# Reshaping a minibinder against a Streptacidiphilus PRC-barrel domain

The site on this PRC-barrel domain-containing protein from Streptacidiphilus posed a problem of mixed chemistry. Its strands presented Leu42 and Leu65 among polar neighbors such as Thr28 and Arg43, while a loop displayed the bulky Trp60, Ile61 and Phe62. A binder had to cover these greasy surfaces without stranding polar groups away from water.

Target sequence: MSGTPSPPARWLFHYELEEFPGLGSLTTYTVQAEDGRLGTILRTVDAPGTGLLMVNTGPWIFGRLLAVPAGLITEVDRDAGTVRVAATKRHLRRAPDYRADTPEAFADYRTKTADYFGPLGVTQRLTP

Starting binder, a 63-residue minibinder: SDPFLRFLRYLESRFRAAGVPENDRDDQEAFLASIRIANRHGVDVAHREFMRRHPELARRAAQ

The two are predicted to dock like this:
């Protein structure tokens, strides 16, 4: 029996959250990157094979939504209303821009983002 | 064409027109409450609730 092994990109868009019905329950939570506060989750994408947090990183509602793949989530704190992610703010801000206006644009986004975050995925996949 | 993004821009225009400072916690909480309603119940419901709860913000946009 052979199957295609999970490439690093698959972990990147998947998540497991105990006691949460889905990513949408994290709306208005604050995202904490490795080096501090990134912003507030205003929207999520929670489809089969694709989980994203859409984070407003501006000082107010005037910022642009930054997409954070759900596989980067390391901790959710319900009492504090925070989500921790395994990347720095600079690493997240330099990721490919979220595009989903066509299926082709979305597929391109997924490929580029998987390539961009691949090193983090390799580290997580190598856990003994 | 994305109704949520149009609603987000609508809210932005209302708060900007009102001159809301960055440190006004009541206005920031009003914004976040509208976002929660939009995510849970849809943008049409969120728009109606925003106008009901914050008529001064909604009316100032009409001028």
């Amino acid at each position: 029996m052979s199957g295609t092994p999970s490439p690093p990109a698959r972990w990147l868009f998947h998540y497991e959250l105990e006691e949460f019905p889905g990513l949408g329950s994290l709306t208005t939570y604050t995202v904490q990157a490795e080096d501090g506060r990134l912003g507030t989750i205003l929207r999520t994408v929670d489809a089969p094979g694709t989980g994203l947090l859409m984070v407003n990183t501006g000082p107010w509602i005037f910022g642009r939504l930054l997409a954070v793949p759900a596989g980067l989530i390391t901790e959710v704190d319900r009492d504090a209303g925070t989500v921790r992610v395994a990347a720095t703010k600079r690493h997240l801000r330099r990721a490919p821009d979220y595009r989903a206006d066509t299926p082709e644009a979305f597929a391109d986004y997924r490929t580029k983002t998987a390539d961009y975050f691949g090193p983090l995925g390799v580290t997580q996949r190598l856990t003994p | 064409s994305d109704p949520f993004l149009r609603f987000l821009r609508y809210l932005e225009s209302r708060f900007r027109a009102a001159g809301v400072p960055e440190n006004d916690r009541d206005d920031q909480e009003a914004f976040l409450a509208s976002i929660r309603i939009a995510n849970r119940h849809g943008v049409d419901v969120a728009h109606r609730e925003f106008m009901r709860r914050h008529p001064e913000l909604a009316r100032r946009a009409a001028q």

The binder met the site with two helices and their connecting loop, plus a salt bridge from its Asp2 to target Arg43. All structures and effects on binding described here came from calculation, with no experiment behind them. Each trial was compared with the reference, the best design up to that point. Changes always refer to binder residues.

## Trial 1: Leu11Lys and Asp27Glu

Leu11Lys with Asp27Glu was predicted to weaken binding greatly. Leu11, on the first helix, had only grazed target Ile61, and Asp27, on the second, had grazed target Trp60. The variant could not be placed reliably on the target. Such light contacts hardly explained the loss, though a charge replacing leucine may have disturbed the binder's own packing.

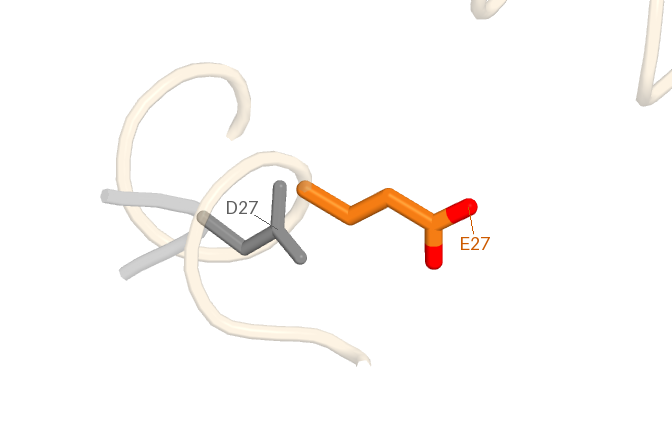
Asp27Glu, with the variant laid onto the earlier pose, the old side chain gray and the new one orange; target residues, blue in these close-ups, are too distant to appear. Throughout, dashed lines are the polar contacts of just the one model drawn; only those that persist from model to model count as bonds in the text.

## Trial 2: Pro21Leu

Pro21Leu left predicted binding about the same, and the reference stood. In the connecting loop, the backbone of Pro21 had hydrogen-bonded to target Trp60, whereas leucine made no consistent contact. That bond was apparently dispensable.

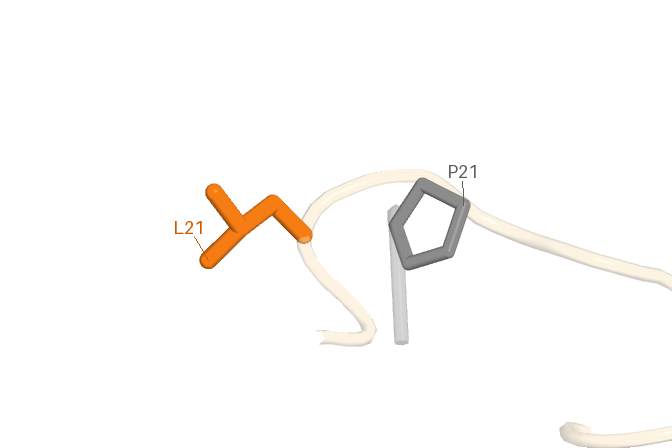
Pro21Leu, with the old binder laid onto the new pose and no target residue near enough to draw.

## Trial 3: Leu32Tyr

Leu32Tyr was disfavored by the calculation. Leu32, on the second helix, had rested against target Thr28, and with tyrosine the binding arrangement became uncertain. A long, rigid phenol may have fitted poorly against that small strand residue.

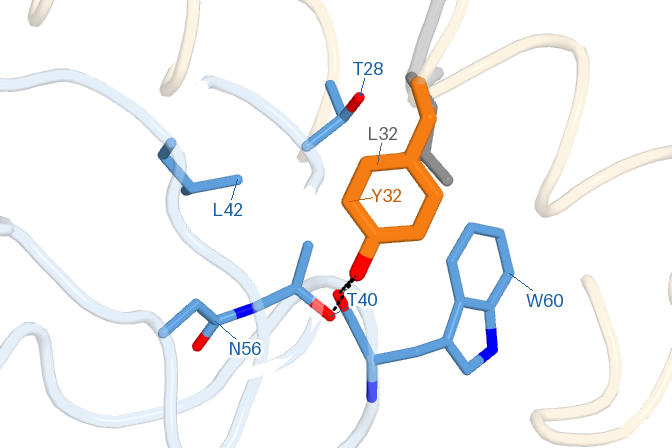
Leu32Tyr with target Thr28, Thr40, Leu42, Asn56 and Trp60.

## Trial 4: Glu12Tyr and Arg16Tyr

Glu12Tyr and Arg16Tyr together came out behind in the prediction. The original side chains, a turn apart on the first helix, had both lain against target Phe62. Tyrosines can stack with phenylalanine, but no dependable complex emerged. Two rings may have crowded a spot that flexible chains could accommodate.

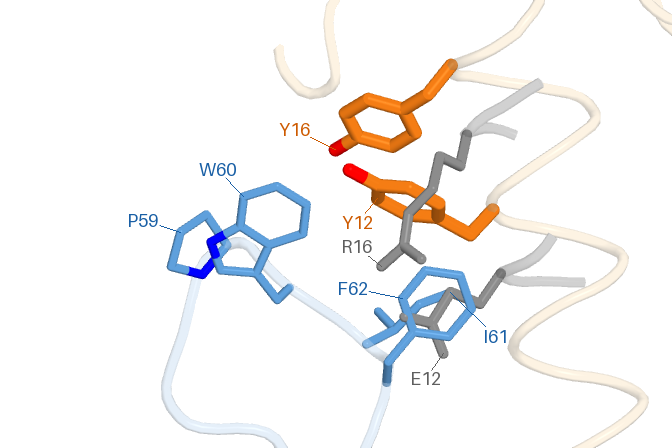
Glu12Tyr and Arg16Tyr with target Pro59, Trp60, Ile61 and Phe62.

## Trial 5: Phe15Met and Arg36Asn

The pairing of Phe15Met with Arg36Asn was expected to hurt binding. Phe15, on the first helix, had covered target Ile61, while Arg36, on the second, had leaned on target Thr28 and hydrogen-bonded to it. The new pose was unreliable. Either methionine's missing ring or asparagine's shorter reach could have been responsible.

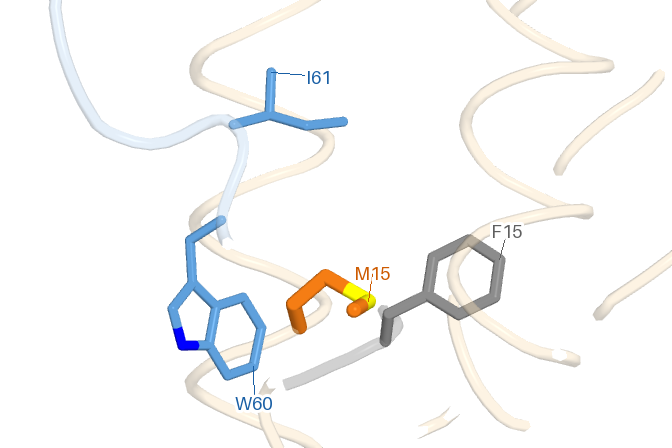
Phe15Met with target Trp60 and Ile61.

## Trial 6: Arg16Val and Arg36Asn

The calculation disfavored Arg16Val combined with Arg36Asn. The arginines had reached target Phe62 and Thr28, respectively, and without them the model found no convincing placement. Both replacements are shorter and less suited to a helix. Arg36Asn had now appeared in two unfavorable pairs, which raised suspicion without isolating its effect.

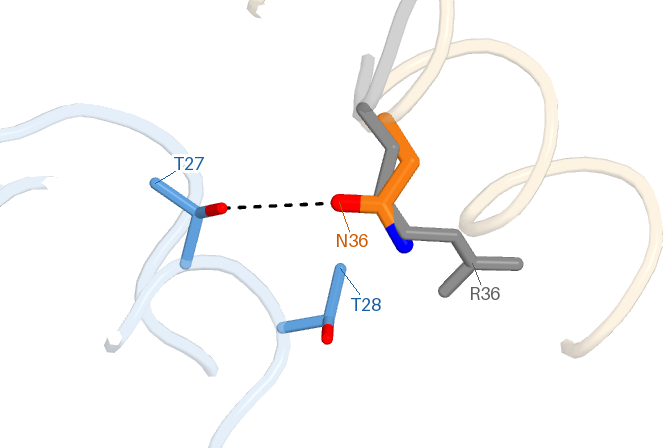
Arg36Asn with target Thr27 and Thr28.

## Trial 7: Leu11Val and Pro21Phe

Leu11Val plus Pro21Phe fell far behind in the prediction. Leu11's light touch on target Ile61 and Pro21's backbone bond to target Trp60 gave way to an ill-defined complex. Since position 21 had tolerated leucine, and both variants lacking Leu11 had fared badly, Leu11 may have supported the fold. An effect of phenylalanine could not be excluded.

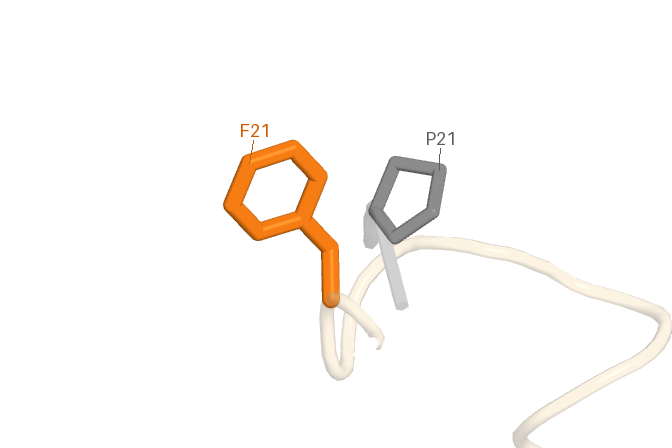
Pro21Phe, with no target residue close enough to be shown.

## Trial 8: Glu22Asp and Ile35Phe

Glu22Asp with Ile35Phe was strongly disfavored by the calculation. Glu22, in the loop, had contacted target Pro59, and Ile35, on the second helix, had sat against target Leu42. No trustworthy pose remained. A ring might have overfilled the space beside Leu42, although the shortened acid could also have contributed.

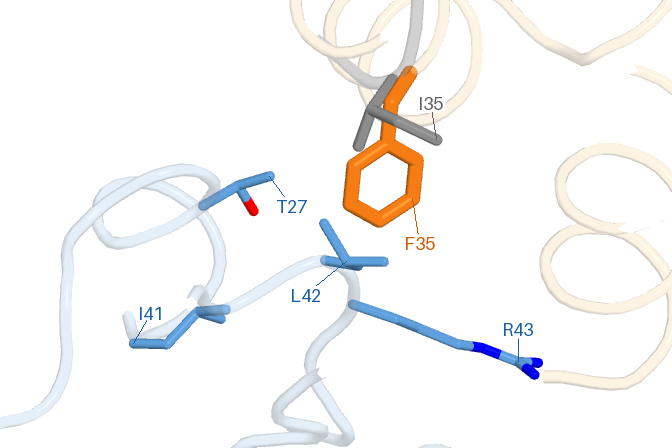
Ile35Phe, with the variant laid onto the earlier pose, beside target Thr27, Ile41, Leu42 and Arg43.

## Trial 9: Phe4Ala and Leu32Ala

Phe4Ala and Leu32Ala together were predicted to weaken binding sharply. Phe4, early in the first helix, had lain along target Arg43, and Leu32 against target Thr28. With both cut to methyl groups, the binder's position was unresolved, plausibly because too much nonpolar surface had gone at once.

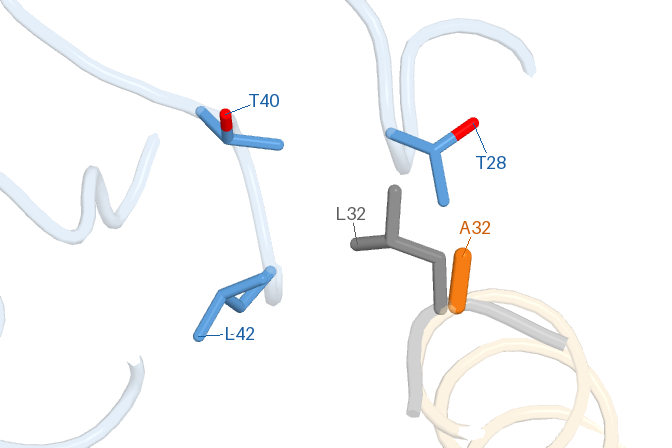
Leu32Ala, with the variant laid onto the earlier pose, near target Thr28, Thr40 and Leu42.

## Trial 10: Phe31Lys

Phe31Lys was expected to hurt binding. From the second helix, Phe31 had spanned target Leu42 and Ile61, joining the strand and loop parts of the site. The lysine variant had no well-defined pose. It probably lost that broad cover while bringing a charge between hydrocarbon side chains.

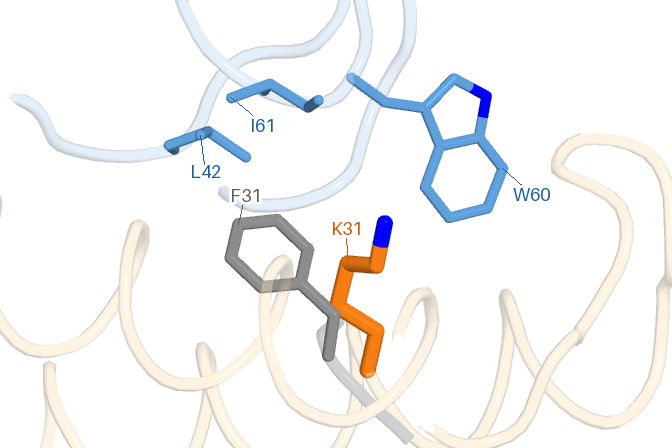
Phe31Lys with target Leu42, Trp60 and Ile61.

## Trial 11: Leu5Phe and Asn39Arg

Leu5Phe paired with Asn39Arg came out well behind in the prediction. Leu5, on the first helix, had brushed target Arg43 and Leu65. Asn39, on the second, had touched target Thr27 and hydrogen-bonded to the backbone of target Leu42. The variant's placement was uncertain. Added bulk, loss of the amide, or a positive charge near Arg43 could each have mattered.

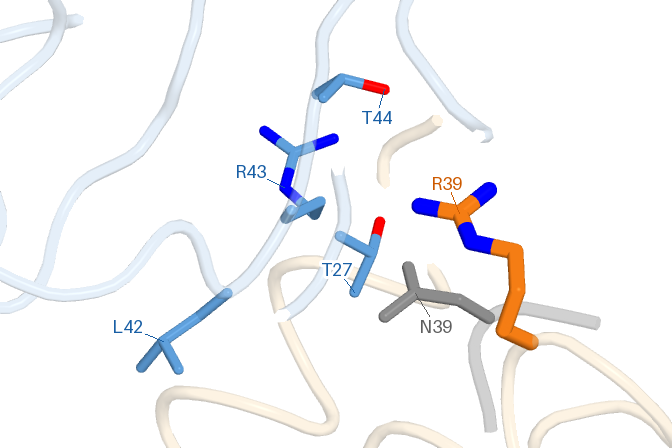
Asn39Arg with target Thr27, Leu42, Arg43 and Thr44.

## Trial 12: Glu12Gln

Glu12Gln was predicted to strengthen binding greatly and became the reference. Glutamate had simply rested against target Phe62. Glutamine kept that contact and added hydrogen bonds to the backbone of target Ile61 and Gly63. Binder Phe15 also gained contact with Phe62, while binder Pro21 lost its bond to target Trp60.

The likely explanation was that an amide can donate hydrogen bonds to backbone carbonyls, which a carboxylate cannot, and costs less to remove from water. Glutamine offered this with almost no change in shape, unlike the tyrosine tried earlier.

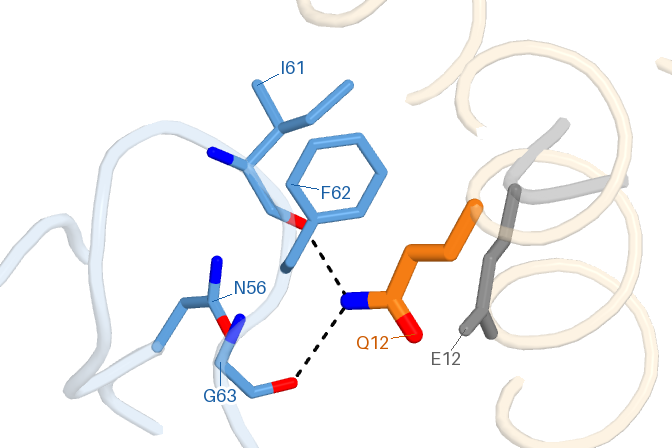
Glu12Gln with target Asn56, Ile61, Phe62 and Gly63.

## Trial 13: Ile35Arg

Ile35Arg was expected to hurt binding severely. Isoleucine had given target Leu42 a compact nonpolar partner, and arginine left no credible pose. Together with the earlier phenylalanine variant, this suggested limited room at position 35, with charge a further liability.

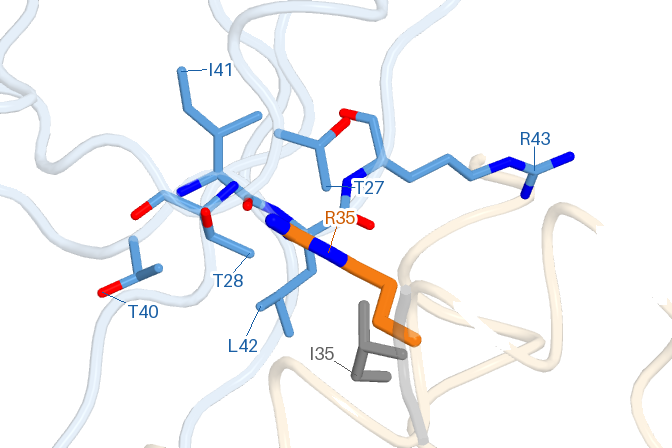
Ile35Arg, with the variant laid onto the earlier pose, among target Thr27, Thr28, Thr40, Ile41, Leu42 and Arg43.

## Trial 14: Asn23Asp and Gln28Glu

The calculation favored Asn23Asp with Gln28Glu, and this variant, which retained Gln12, became the reference. Loop position 23 only skimmed target Trp60, before and after. On the second helix, Glu28 settled against Trp60, which Gln28 had merely brushed in the preceding reference, and binder Glu22 joined it there. Closer packing around the indole may have explained the gain, but neither change could be credited alone.

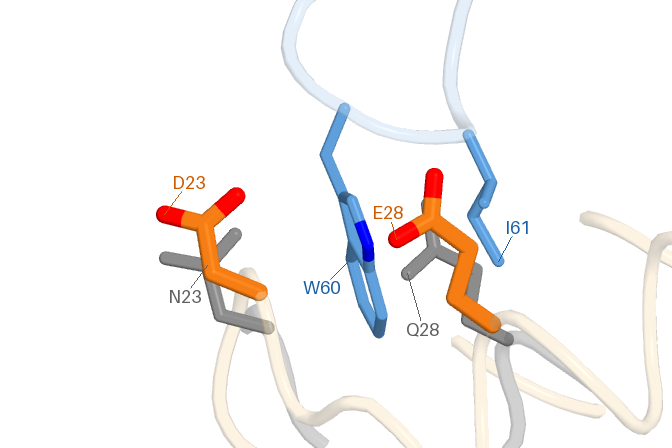
Gln28Glu and Asn23Asp with target Trp60 and Ile61.

## Trial 15: Phe4His and Asp23Ser

Predicted binding weakened markedly with Phe4His and Asp23Ser. Phe4 by now lay against both target Leu42 and Arg43, whereas Asp23 was at the fringe of target Trp60. The variant could not be positioned with confidence. A smaller, more polar ring probably suited Leu42 less well, though serine might also have altered the binder's loop.

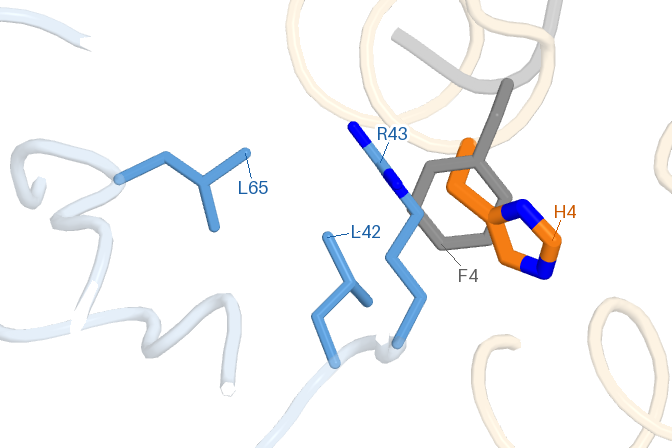
Phe4His with target Leu42, Arg43 and Leu65.

## Trial 16: Asp2Ser and Glu28Met

Asp2Ser with Glu28Met was heavily disfavored by the calculation. It removed the acid near the binder's N-terminus that paired with target Arg43, along with the one resting on target Trp60. No reliable arrangement was found. Serine could not replace the salt bridge, but its share of the loss was inseparable from methionine's.

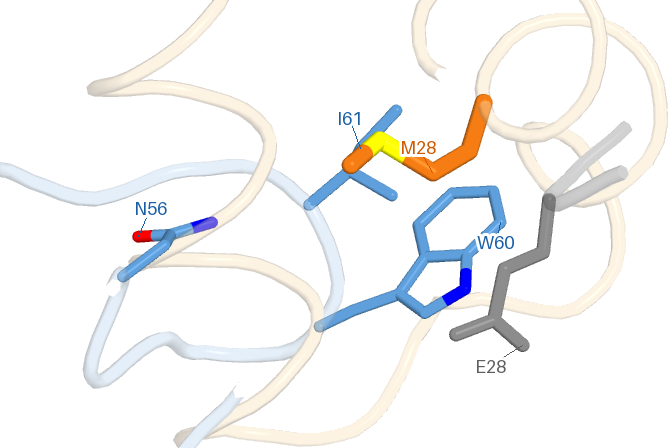
Glu28Met, with the variant laid onto the earlier pose, near target Asn56, Trp60 and Ile61.

## Trial 17: Phe4Tyr

Phe4Tyr came out far behind in the prediction. Tyrosine stayed against target Arg43 and gained a hydrogen bond to the backbone of target Leu42, but lost phenylalanine's packing against that leucine. The new bond apparently did not repay the lost nonpolar contact and the cost of taking a hydroxyl out of water. The alanine and histidine variants were also consistent with a need for a large nonpolar ring.

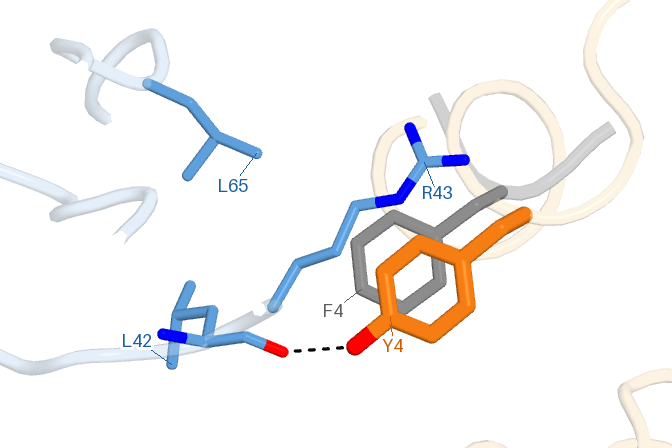
Phe4Tyr with target Leu42, Arg43 and Leu65.

## Trial 18: Leu32Gln

Leu32Gln was predicted to weaken binding substantially. Leucine's contact with target Thr28 gave way to an uncertain pose. Threonine has a methyl group as well as a hydroxyl, and the results with tyrosine, alanine and glutamine together suggested that this spot preferred a medium-sized hydrocarbon.

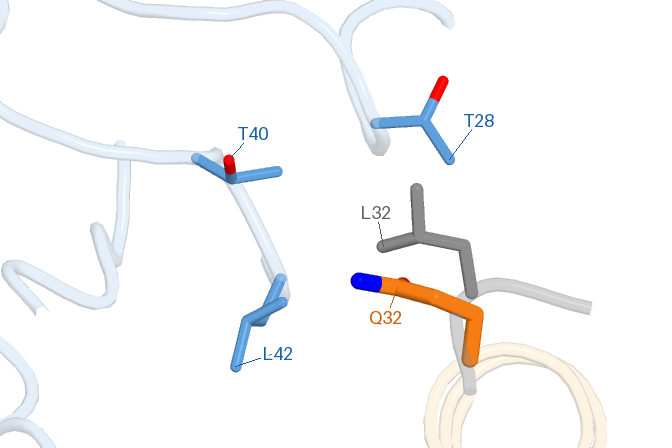
Leu32Gln with target Thr28, Thr40 and Leu42.

## Trial 19: Leu5Asp and Phe15Leu

Leu5Asp with Phe15Leu was expected to hurt binding considerably. Leu5 had been nestled against target Leu65, but aspartate made no lasting contact, and binder Phe4 lost its hold on target Leu42. Leu15 still reached target Ile61 and Phe62, as phenylalanine had. The lost contacts pointed toward position 5, although a cost from the smaller Leu15 remained possible.

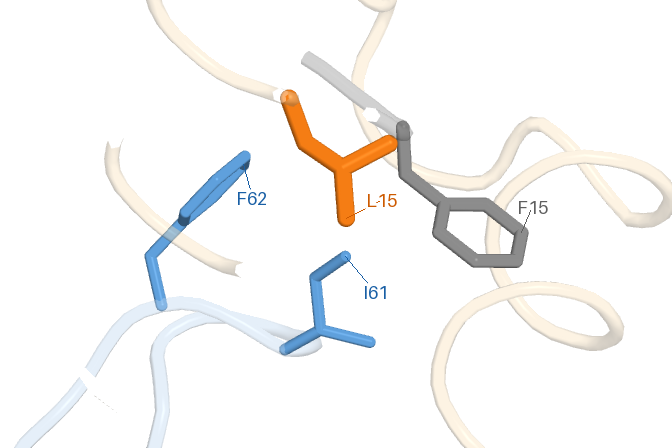
Phe15Leu with target Ile61 and Phe62.

## The final design

The best design was the trial 14 variant, carrying Glu12Gln, Asn23Asp and Gln28Glu. It came out far ahead of the start in the prediction, with a confidently modelled interface.

Final sequence: SDPFLRFLRYLQSRFRAAGVPEDDRDDEEAFLASIRIANRHGVDVAHREFMRRHPELARRAAQ

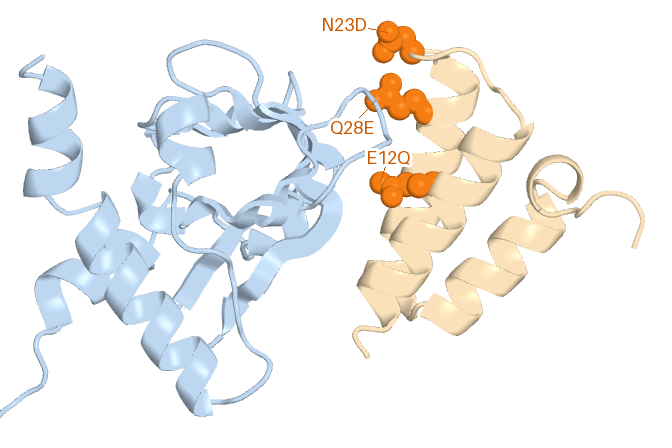
The final complex, with the target pale blue, the binder pale orange and side chains that differ from the start as orange spheres.

## What this target wants

On the strands, the predictions favored nonpolar cover: binder Phe4, Leu8, Phe31 and Ile35 around target Leu42, binder Leu5 and Leu8 on target Leu65, and binder Leu32 on target Thr28. Single changes supported phenylalanine at 4 and 31, leucine at 32 and isoleucine at 35, while Leu8 was never varied.

At the target's loop, the clearest predicted preference was a neutral amide at binder position 12, bonding to the backbone of Ile61 and Gly63. Binder Phe15 covered target Ile61 and Phe62, with binder Arg16 also on Phe62. Binder Val20, Glu22, Asp27 and Glu28 surrounded target Trp60, and Asp23 and Glu28 were favored as a pair.

Binder Asp2's salt bridge to target Arg43, Arg36's contact with target Thr28, Asn39's bond to the target Leu42 backbone and the possibly structural Leu11 all seemed worth keeping, though these residues were changed only in pairs.

The predictions argued against charges at 31 and 35, polar replacements at 4 and 32, and a return to the acid at 12. A new hydrogen bond was favored where the existing packing survived, as with Gln12, and disfavored where packing was lost, as with Tyr4.